# Reading a minibinder's interface with LolD

The target is LolD, the ATP-binding protein of a bacterial lipoprotein-releasing system: MGLPRRRSHRRRLGVPPGHRNAPLVNQQQDPNPTSRQNGERTLIYHLRDVVKTREVEGSRFRLKVPSLQIALGEKVAVIGESGSGKSTLLDMLAMILQPTESGSFRFRAERGSTPLDVAEHWRKHQLNQLGDLRRQRIGYVMQTGGLLPYLTVRDNIGLSRRLLQLPDDDLVEELAHDLGIKRHLNKLPHQLSVGERQRVAIGRALAHRPSIVIADEPTASLDPIAAEKIMSLFIELVEELHITVIVASHAWRHINRLGLRHLSHHTRRSKSGRTTETVVTG

The starting binder has 70 residues: DENFRMYRIKVTQTDDDVTLTLKLRNKKGETKTIKLVAPKSDVFADDGAVKVFVAKVKDGGGTQPVRLFV

The two are predicted to dock like this:
């Protein structure tokens, strides 16, 4: 008589049992603090007039972000067709792609910290500081999973924890349990289905307790039933861990039922077809 | 057939490349070393910070490097 429902029995490290001092993004202070508490929002991202232009063989693609605000703990979606600039937006937010132009591009990992200007760090070639932020504060779920084939499921999920020298705790096993892959912890990725590999990739993105997880088409390789199940688990996990999430996806009807705020997204193509421009705001 | 587990991970770099070195060990003490090499153009941090290995998968017979975000 099993209830596969997630229990409120806390197996998360949000309970402070004396584990490492991770400089922590998702401190246990308050669960998913409302972005409108006392009339103010703490923003993890604040972009103004950010532009990325790319040219390939006489064709130009431009992504414009006039204004984008994402609050700590918020769940955000960007919905659009392939080629509409979703991955370009996500890669800029993940600090792996430099914008072409920027009015401002601010990132704040936790309440009370001073925002950091990402675009300024790019202009000053402060790559080590950007790398430190990515490693500590950002999790990323790729469309294809991107697991290291030589590592067990357990070691794939715990990869960032090892790089950050975080203490062994139960989070890797708790994530595996909640993702329904605990029985696979000693297996290699090739022994898993595509859906099971994506669950491992989600666990990997969460295991170091980032401030935000950025997911680029995380269920695009899955049939619709599996995709819905995995997205529900993903959203439940980020809610429990009080982690901000942004998901890029191809037109999902049920995303509204998961509580994601949709960014405004509009694509135009020039008369000749040589220029495509996407404007994203929210 | 052995339960190899990762016991060390290290990022190093040369003039043009960044290498992620994984060291694995089983219960008998046997070890394996795995090196993932990426051009610096695909990695944004150097000097001891954790590297982001974002490389494109090329289908159709090209090089298929591993994509990794760390």
């Amino acid at each position: 008589m099993g209830l596969p429902r997630r229990r409120s029995h806390r197996r998360r490290l949000g309970v402070p049992p004396g584990h490492r001092n991770a400089p922590l993004v998702n401190q246990q202070q308050d669960p998913n603090p409302t972005s409108r508490q006392n009339g103010e929002r703490t923003l993890i991202y604040h972009l103004r007039d950010v532009v990325k232009t790319r040219e390939v063989e006489g064709s130009r693609f431009r992504l414009k972000v006039p204004s984008l605000q994402i609050a700590l703990g918020e769940k955000v979606a960007v919905i659009g067709e392939s080629g509409s600039g979703k991955s370009t937006l996500l890669d800029m937010l993940a600090m792996i792609l430099q914008p072409t132009e920027s009015g401002s591009f601010r990132f704040r990992a936790e309440r009370g910290s001073t925002p950091l200007d990402v675009a300024e760090h790019w202009r000053k070639h402060q790559l080590n500081q950007l790398g430190d932020l990515r490693r500590q504060r950002i999790g990323y779920v790729m469309q294809t999973g991107g697991l290291l084939p030589y590592l067990t499921v357990r070691d794939n999920i715990g990869l960032s924890r090892r790089l950050l020298q975080l203490p062994d705790d139960d989070l890797v096993e708790e994530l595996a349990h909640d993702l329904g892959i605990k029985r696979h912890l000693n297996k290699l990725p090739h022994q898993l289905s595509v859906g099971e590999r994506q669950r491992v990739a989600i666990g990997r993105a969460l295991a170091h307790r980032p401030s935000i997880v950025i997911a680029d088409e995380p269920t695009a390789s899955l049939d619709p039933i599996a995709a819905e199940k995995i997205m529900s688990l993903f959203i439940e996990l980020v809610e429990e861990l009080h982690i901000t999430v942004i998901v890029a996806s191809h037109a999902w009807r049920h995303i509204n039922r998961l509580g994601l705020r949709h960014l405004s997204h509009h694509t135009r193509r020039s008369k000749s077809g040589r220029t495509t421009e996407t404007v994203v705001t929210g | 057939d052995e339960n190899f587990r990762m016991y060390r991970i290290k990022v190093t770099q040369t003039d043009d490349d960044v290498t992620l070195t994984l060291k694995l060990r089983n219960k008998k003490g046997e070890t394996k070393t795995i090196k993932l090499v990426a051009p610096k153009s695909d990695v944004f941090a150097d000097d001891g910070a954790v590297k982001v290995f974002v490389a494109k998968v090329k289908d159709g017979g090209g090089t298929q490097p591993v994509r990794l975000f760390v």

The binder's strands rest against a nonpolar stretch of LolD formed by Leu148, Tyr150, Leu151, Leu159 and Leu163, bordered by charged Asp155 and Arg162. A second patch includes LolD's Ile96, Arg134, Ile138 and Tyr140. All structures and outcomes here come from computed models of the interface, not from measurement.

## 1. Binder position 22

Does methionine in place of Leu22 help or hurt? Neither, by prediction. Leucine on the second strand lies against LolD's Leu151, and the longer methionine also reaches Leu148. Both suit this oily surface, but the added contact brings no clear benefit, so leucine stays.

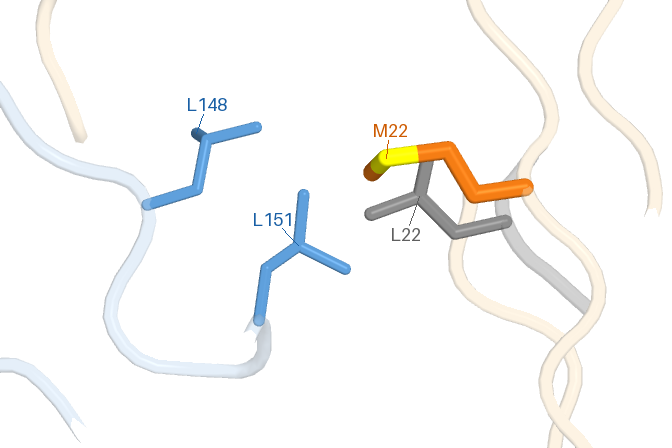
Methionine (orange) in place of Leu22 (gray), with the target's Leu148 and Leu151 in blue. Each close-up shows one of several predicted models, with close polar atoms joined by dashes; the description keeps to bonds found in a majority of the models.

## 2. Binder position 68

How does arginine in place of Leu68 change binding? It erodes predicted binding. Leucine on the last strand nestles against LolD's Leu148 and Leu159, whereas arginine finds no lasting partner. The binder shifts, and its Phe69 loses the target's Ala94, Ile96 and Arg134. A charge probably fits poorly among these leucines.

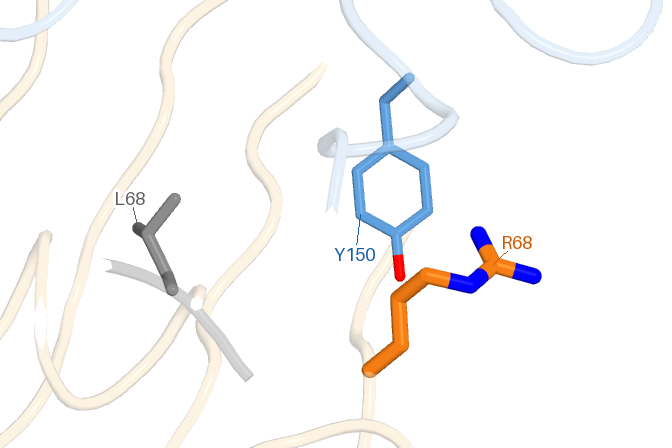
Arginine in place of Leu68 near the target's Tyr150, with the old binder laid onto the new pose.

## 3. Binder position 5

With asparagine in place of Arg5, is the variant tighter or looser than the running best? Neither; modelled affinity is about the same. Arginine forms a salt bridge with LolD's Asp155 but sits near the positive Arg154 and Arg162. Asparagine only grazes Thr152 and Asp155. Losing attraction and repulsion together may cancel out, and arginine stays.

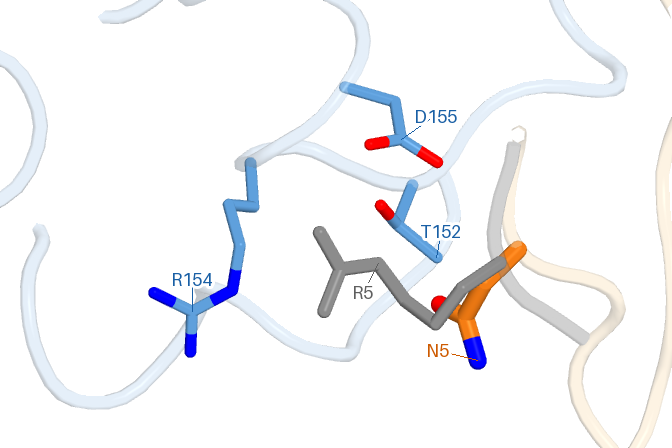
Asparagine in place of Arg5, with the target's Thr152, Arg154 and Asp155.

## 4. Binder position 51

Say we put threonine in place of Lys51: gain, loss or no real change? A predicted gain, and this variant becomes the running best. Neither side chain holds a steady target contact in these models, so the effect looks indirect. The binder repositions, its Arg67 hydrogen-bonds to LolD's Tyr140, and its Val70 makes a backbone hydrogen bond to Arg135. Threonine favors strands and may steady this one.

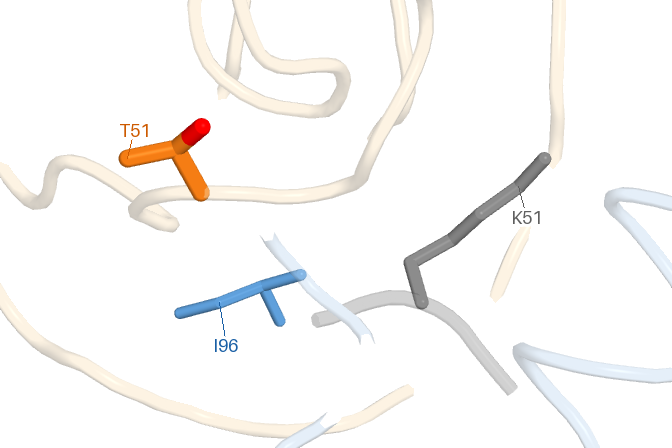
Threonine in place of Lys51 near the target's Ile96, with the old binder laid onto the new pose.

## 5. Binder position 65

Does tyrosine in place of Pro65 help or hurt? It helps in the model, and joins Thr51 in the running best. Proline brushes LolD's Met142 and Gly146, and tyrosine adds only a light touch on Leu3. As the pose shifts, however, binder Leu20 meets the target's Leu148, and binder Gln64 hydrogen-bonds to the backbone of Gly146. Removing proline restores a backbone NH, which may let the last strand settle.

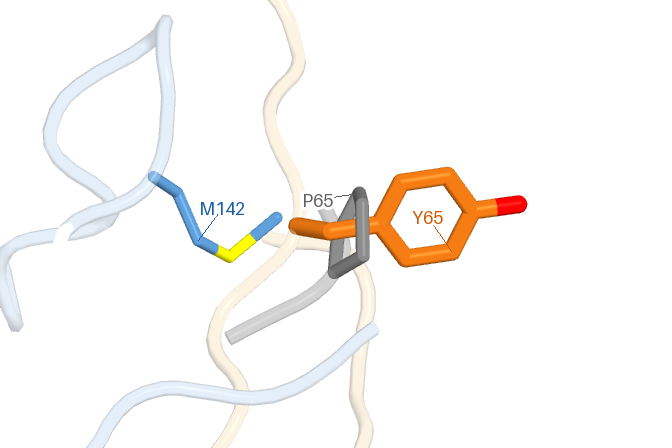
Tyrosine in place of Pro65, with the target's Met142.

## 6. Binder position 46

What does lysine in place of Asp46 do to binding? It weakens it, as computed. Aspartate on the fourth strand touches LolD's Leu127 and hydrogen-bonds to the backbone of Asn128. Lysine keeps only the Leu127 contact, and the hydrogen bonds from binder Gln64 and Arg67 also disappear. A short hydrogen-bond acceptor seems useful here.

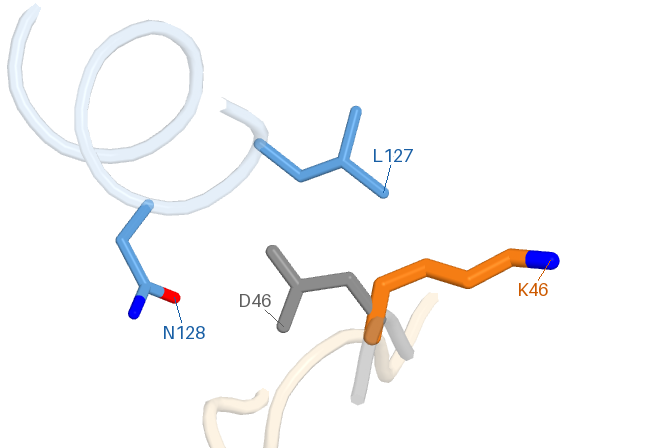
Lysine in place of Asp46, with the target's Leu127 and Asn128.

## 7. Binder position 46

Is a variant with proline in place of Asp46 tighter or looser than the running best? Looser, by prediction. Proline also touches LolD's Leu127 without bonding to Asn128. Since it is uncharged, the missing bond explains both results better than lysine's positive charge alone.

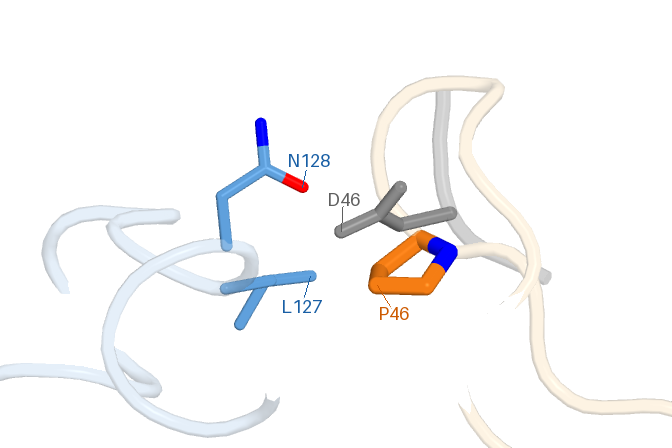
Proline in place of Asp46, with the target's Leu127 and Asn128.

## 8. Binder position 47

Suppose we put alanine in place of Asp47: gain, loss or little change? A large modelled loss. This loop aspartate has no stable target partner, and alanine merely skims LolD's Leu127. Yet the binder moves, and its Asp46 loses Leu127 while Leu20 and Gln64 lose their hold too. Asp47 may shape the loop that positions its neighbor.

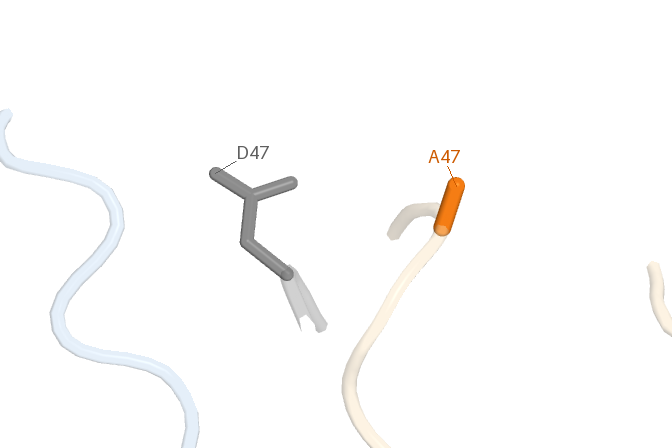
Alanine in place of Asp47, with the old binder laid onto the new pose and no target residue close enough to draw.

## 9. Binder position 11

Does leucine in place of Val11 help or hurt? It hurts predicted binding. Valine on the first strand has no regular target contact, while leucine reaches LolD's Arg135 and Leu163. The pose changes, though, and binder Leu20 and Leu22 both leave the target's Leu148. The new contacts apparently cost more than they return.

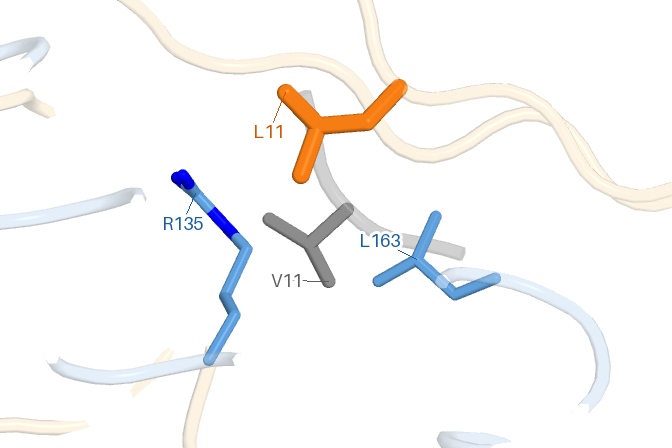
Leucine in place of Val11 beside the target's Arg135 and Leu163, with the old binder laid onto the new pose.

## 10. Binder position 69

How does tryptophan in place of Phe69 affect binding? Computed binding falls sharply. Phenylalanine on the last strand sits among LolD's Ile96, Arg134, Ile138 and Tyr140. Tryptophan loses Ile96, and the displaced binder's Leu20 and Leu22 come off the target's Leu148. The larger ring probably fits this pocket poorly.

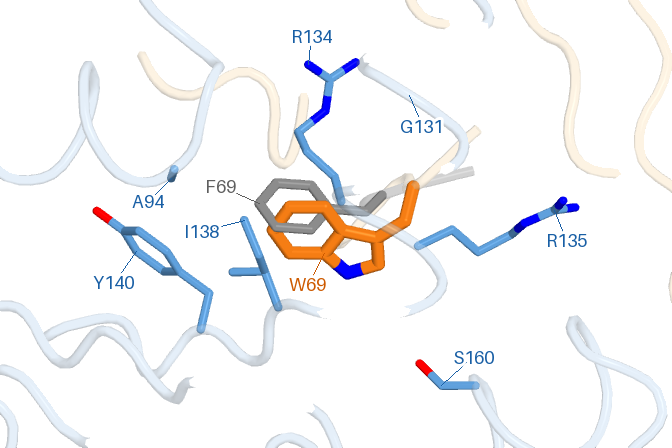
Tryptophan in place of Phe69, with target residues including Arg134, Ile138 and Tyr140.

## 11. Binder position 24

With proline in place of Leu24, is the variant tighter or looser than the running best? Far looser, by prediction. Leucine only lightly touches LolD's Tyr150 and Leu151. The variant yields no reliable bound arrangement, so its contacts cannot be read. Proline may disrupt the second strand or remove packing that leucine supplies within the binder.

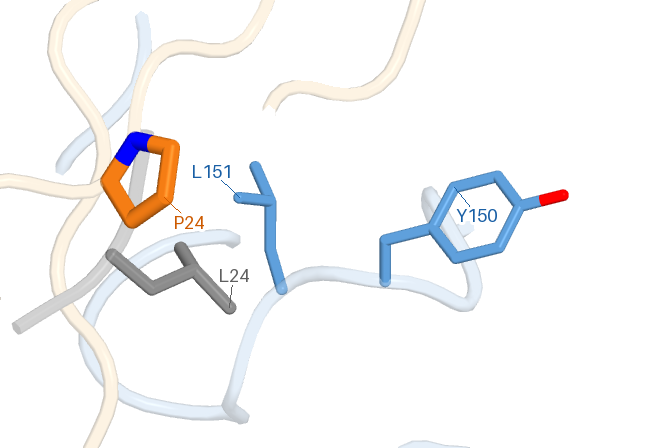
Proline in place of Leu24, with the target's Tyr150 and Leu151.

## 12. Binder position 69

Say we put leucine in place of Phe69: gain, loss or no real change? A large predicted loss. Leucine keeps phenylalanine's partners, LolD's Ile96, Arg134, Ile138 and Tyr140, but the binder shifts and loses contacts with the target's Leu148 and Leu127. Taken with tryptophan, this suggests that phenylalanine's particular size and shape set the pose.

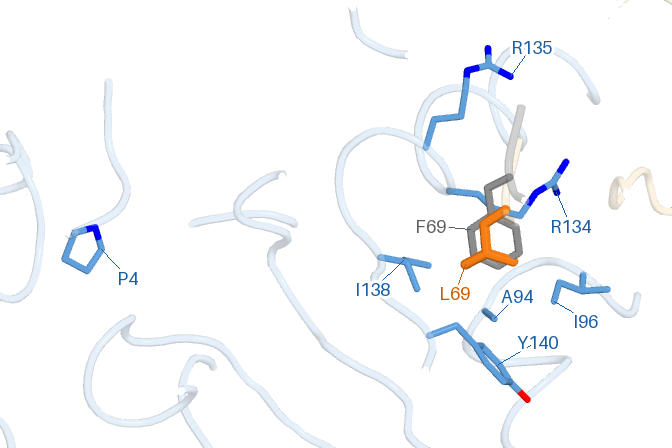
Leucine in place of Phe69, with target residues including Ile96, Arg134, Ile138 and Tyr140.

## 13. Binder position 46

Does methionine in place of Asp46 help or hurt? It hurts badly in the model. Like lysine and proline, it touches LolD's Leu127 but lacks the bond to Asn128. Binder Leu20, Leu22 and Gln64 also lose contacts. The local contacts do not explain why methionine fares worse than the other two.

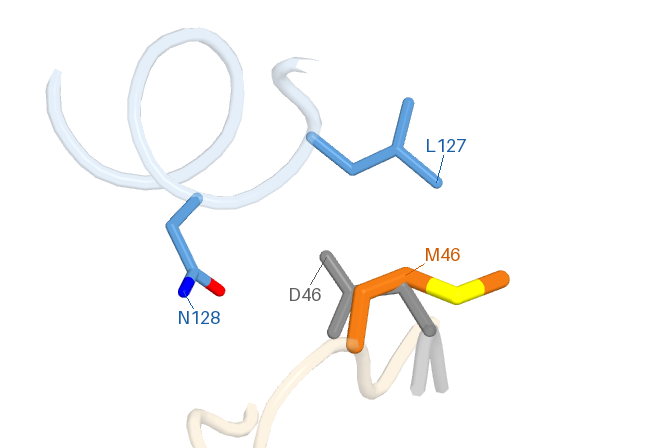
Methionine in place of Asp46, with the target's Leu127 and Asn128.

## 14. Binder position 66

What does methionine in place of Val66 do to binding? It greatly reduces predicted binding. Valine on the last strand rests on LolD's Leu148. Methionine keeps that contact and adds Gly146, but the pose moves and binder Leu20 and Leu22 lose Leu148. The longer side chain may crowd them out.

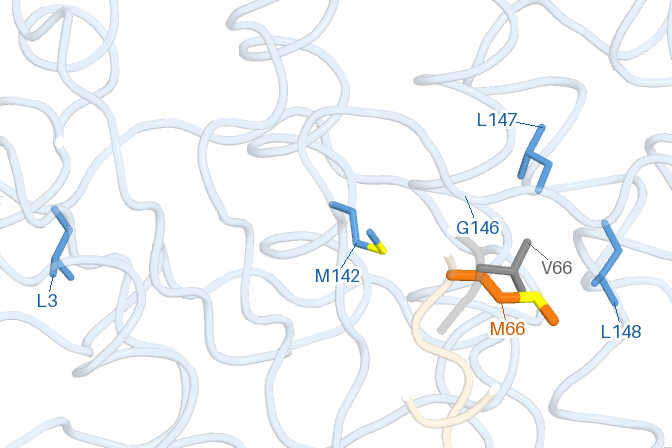
Methionine in place of Val66, with target residues including Met142, Gly146 and Leu148.

## 15. Binder position 24

Is a variant with valine in place of Leu24 tighter or looser than the running best? Much looser, as modelled. Valine presses on LolD's Tyr150, which leucine only brushes. However, the binder shifts, its Arg5 stops packing against the target's Arg154 and Asp155, and its Met6 loses a backbone hydrogen bond to Arg162. Valine suits strands, so the losses with both valine and proline suggest that leucine's own shape supports the binder's fold.

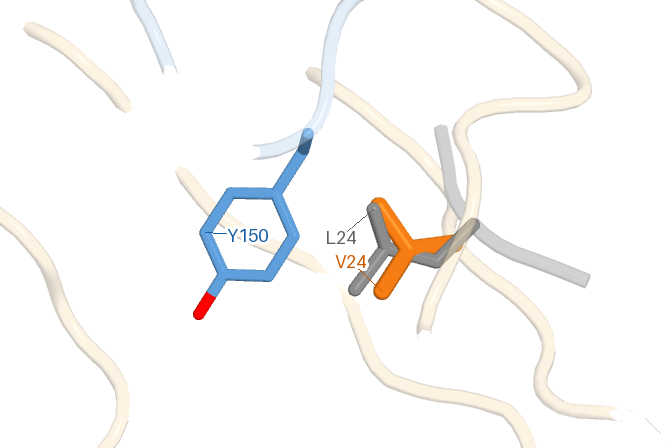
Valine in place of Leu24 beside the target's Tyr150, with the old binder laid onto the new pose.

## What LolD wants from a binder

The best design carries threonine in place of Lys51 and tyrosine in place of Pro65: DENFRMYRIKVTQTDDDVTLTLKLRNKKGETKTIKLVAPKSDVFADDGAVTVFVAKVKDGGGTQYVRLFV

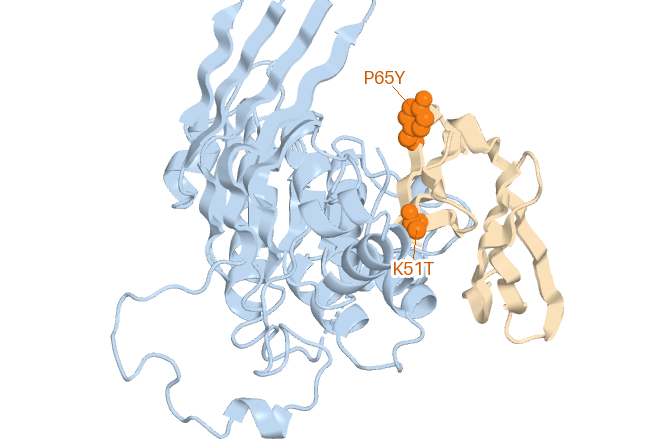
The final complex, with the target in pale blue, the binder in pale orange and the changed side chains as orange spheres.

Its predicted binding is far better than the starting binder's, and the modelled interface is confident. With both substitutions present, binder Thr51 touches LolD's Gly131 and hydrogen-bonds to Arg134.

The predictions favor nonpolar side chains over the target's leucine-rich stretch. Binder Leu20, Leu22 and Val66 cover LolD's Leu148, while Met6, Ile9 and Leu68 meet Leu159. Position 69 prefers phenylalanine for the pocket beside the target's Ile138 and Tyr140.

Polar groups secure the edges. Binder Asp46 and Gln64 bond to LolD's backbone, and binder Arg67 and Asp59 form salt bridges with the target's Asp91 and Arg197, respectively. Positions 5 and 22 tolerate the alternatives tried.

The models argue against a positive charge at binder position 68, longer side chains at 11 and 66, and giving up Asp46. They also favor keeping Leu24 and Asp47, which hardly touch LolD but appear to hold the binder in position. A new contact is best judged by whether the surrounding ones survive, especially those with the target's Leu148.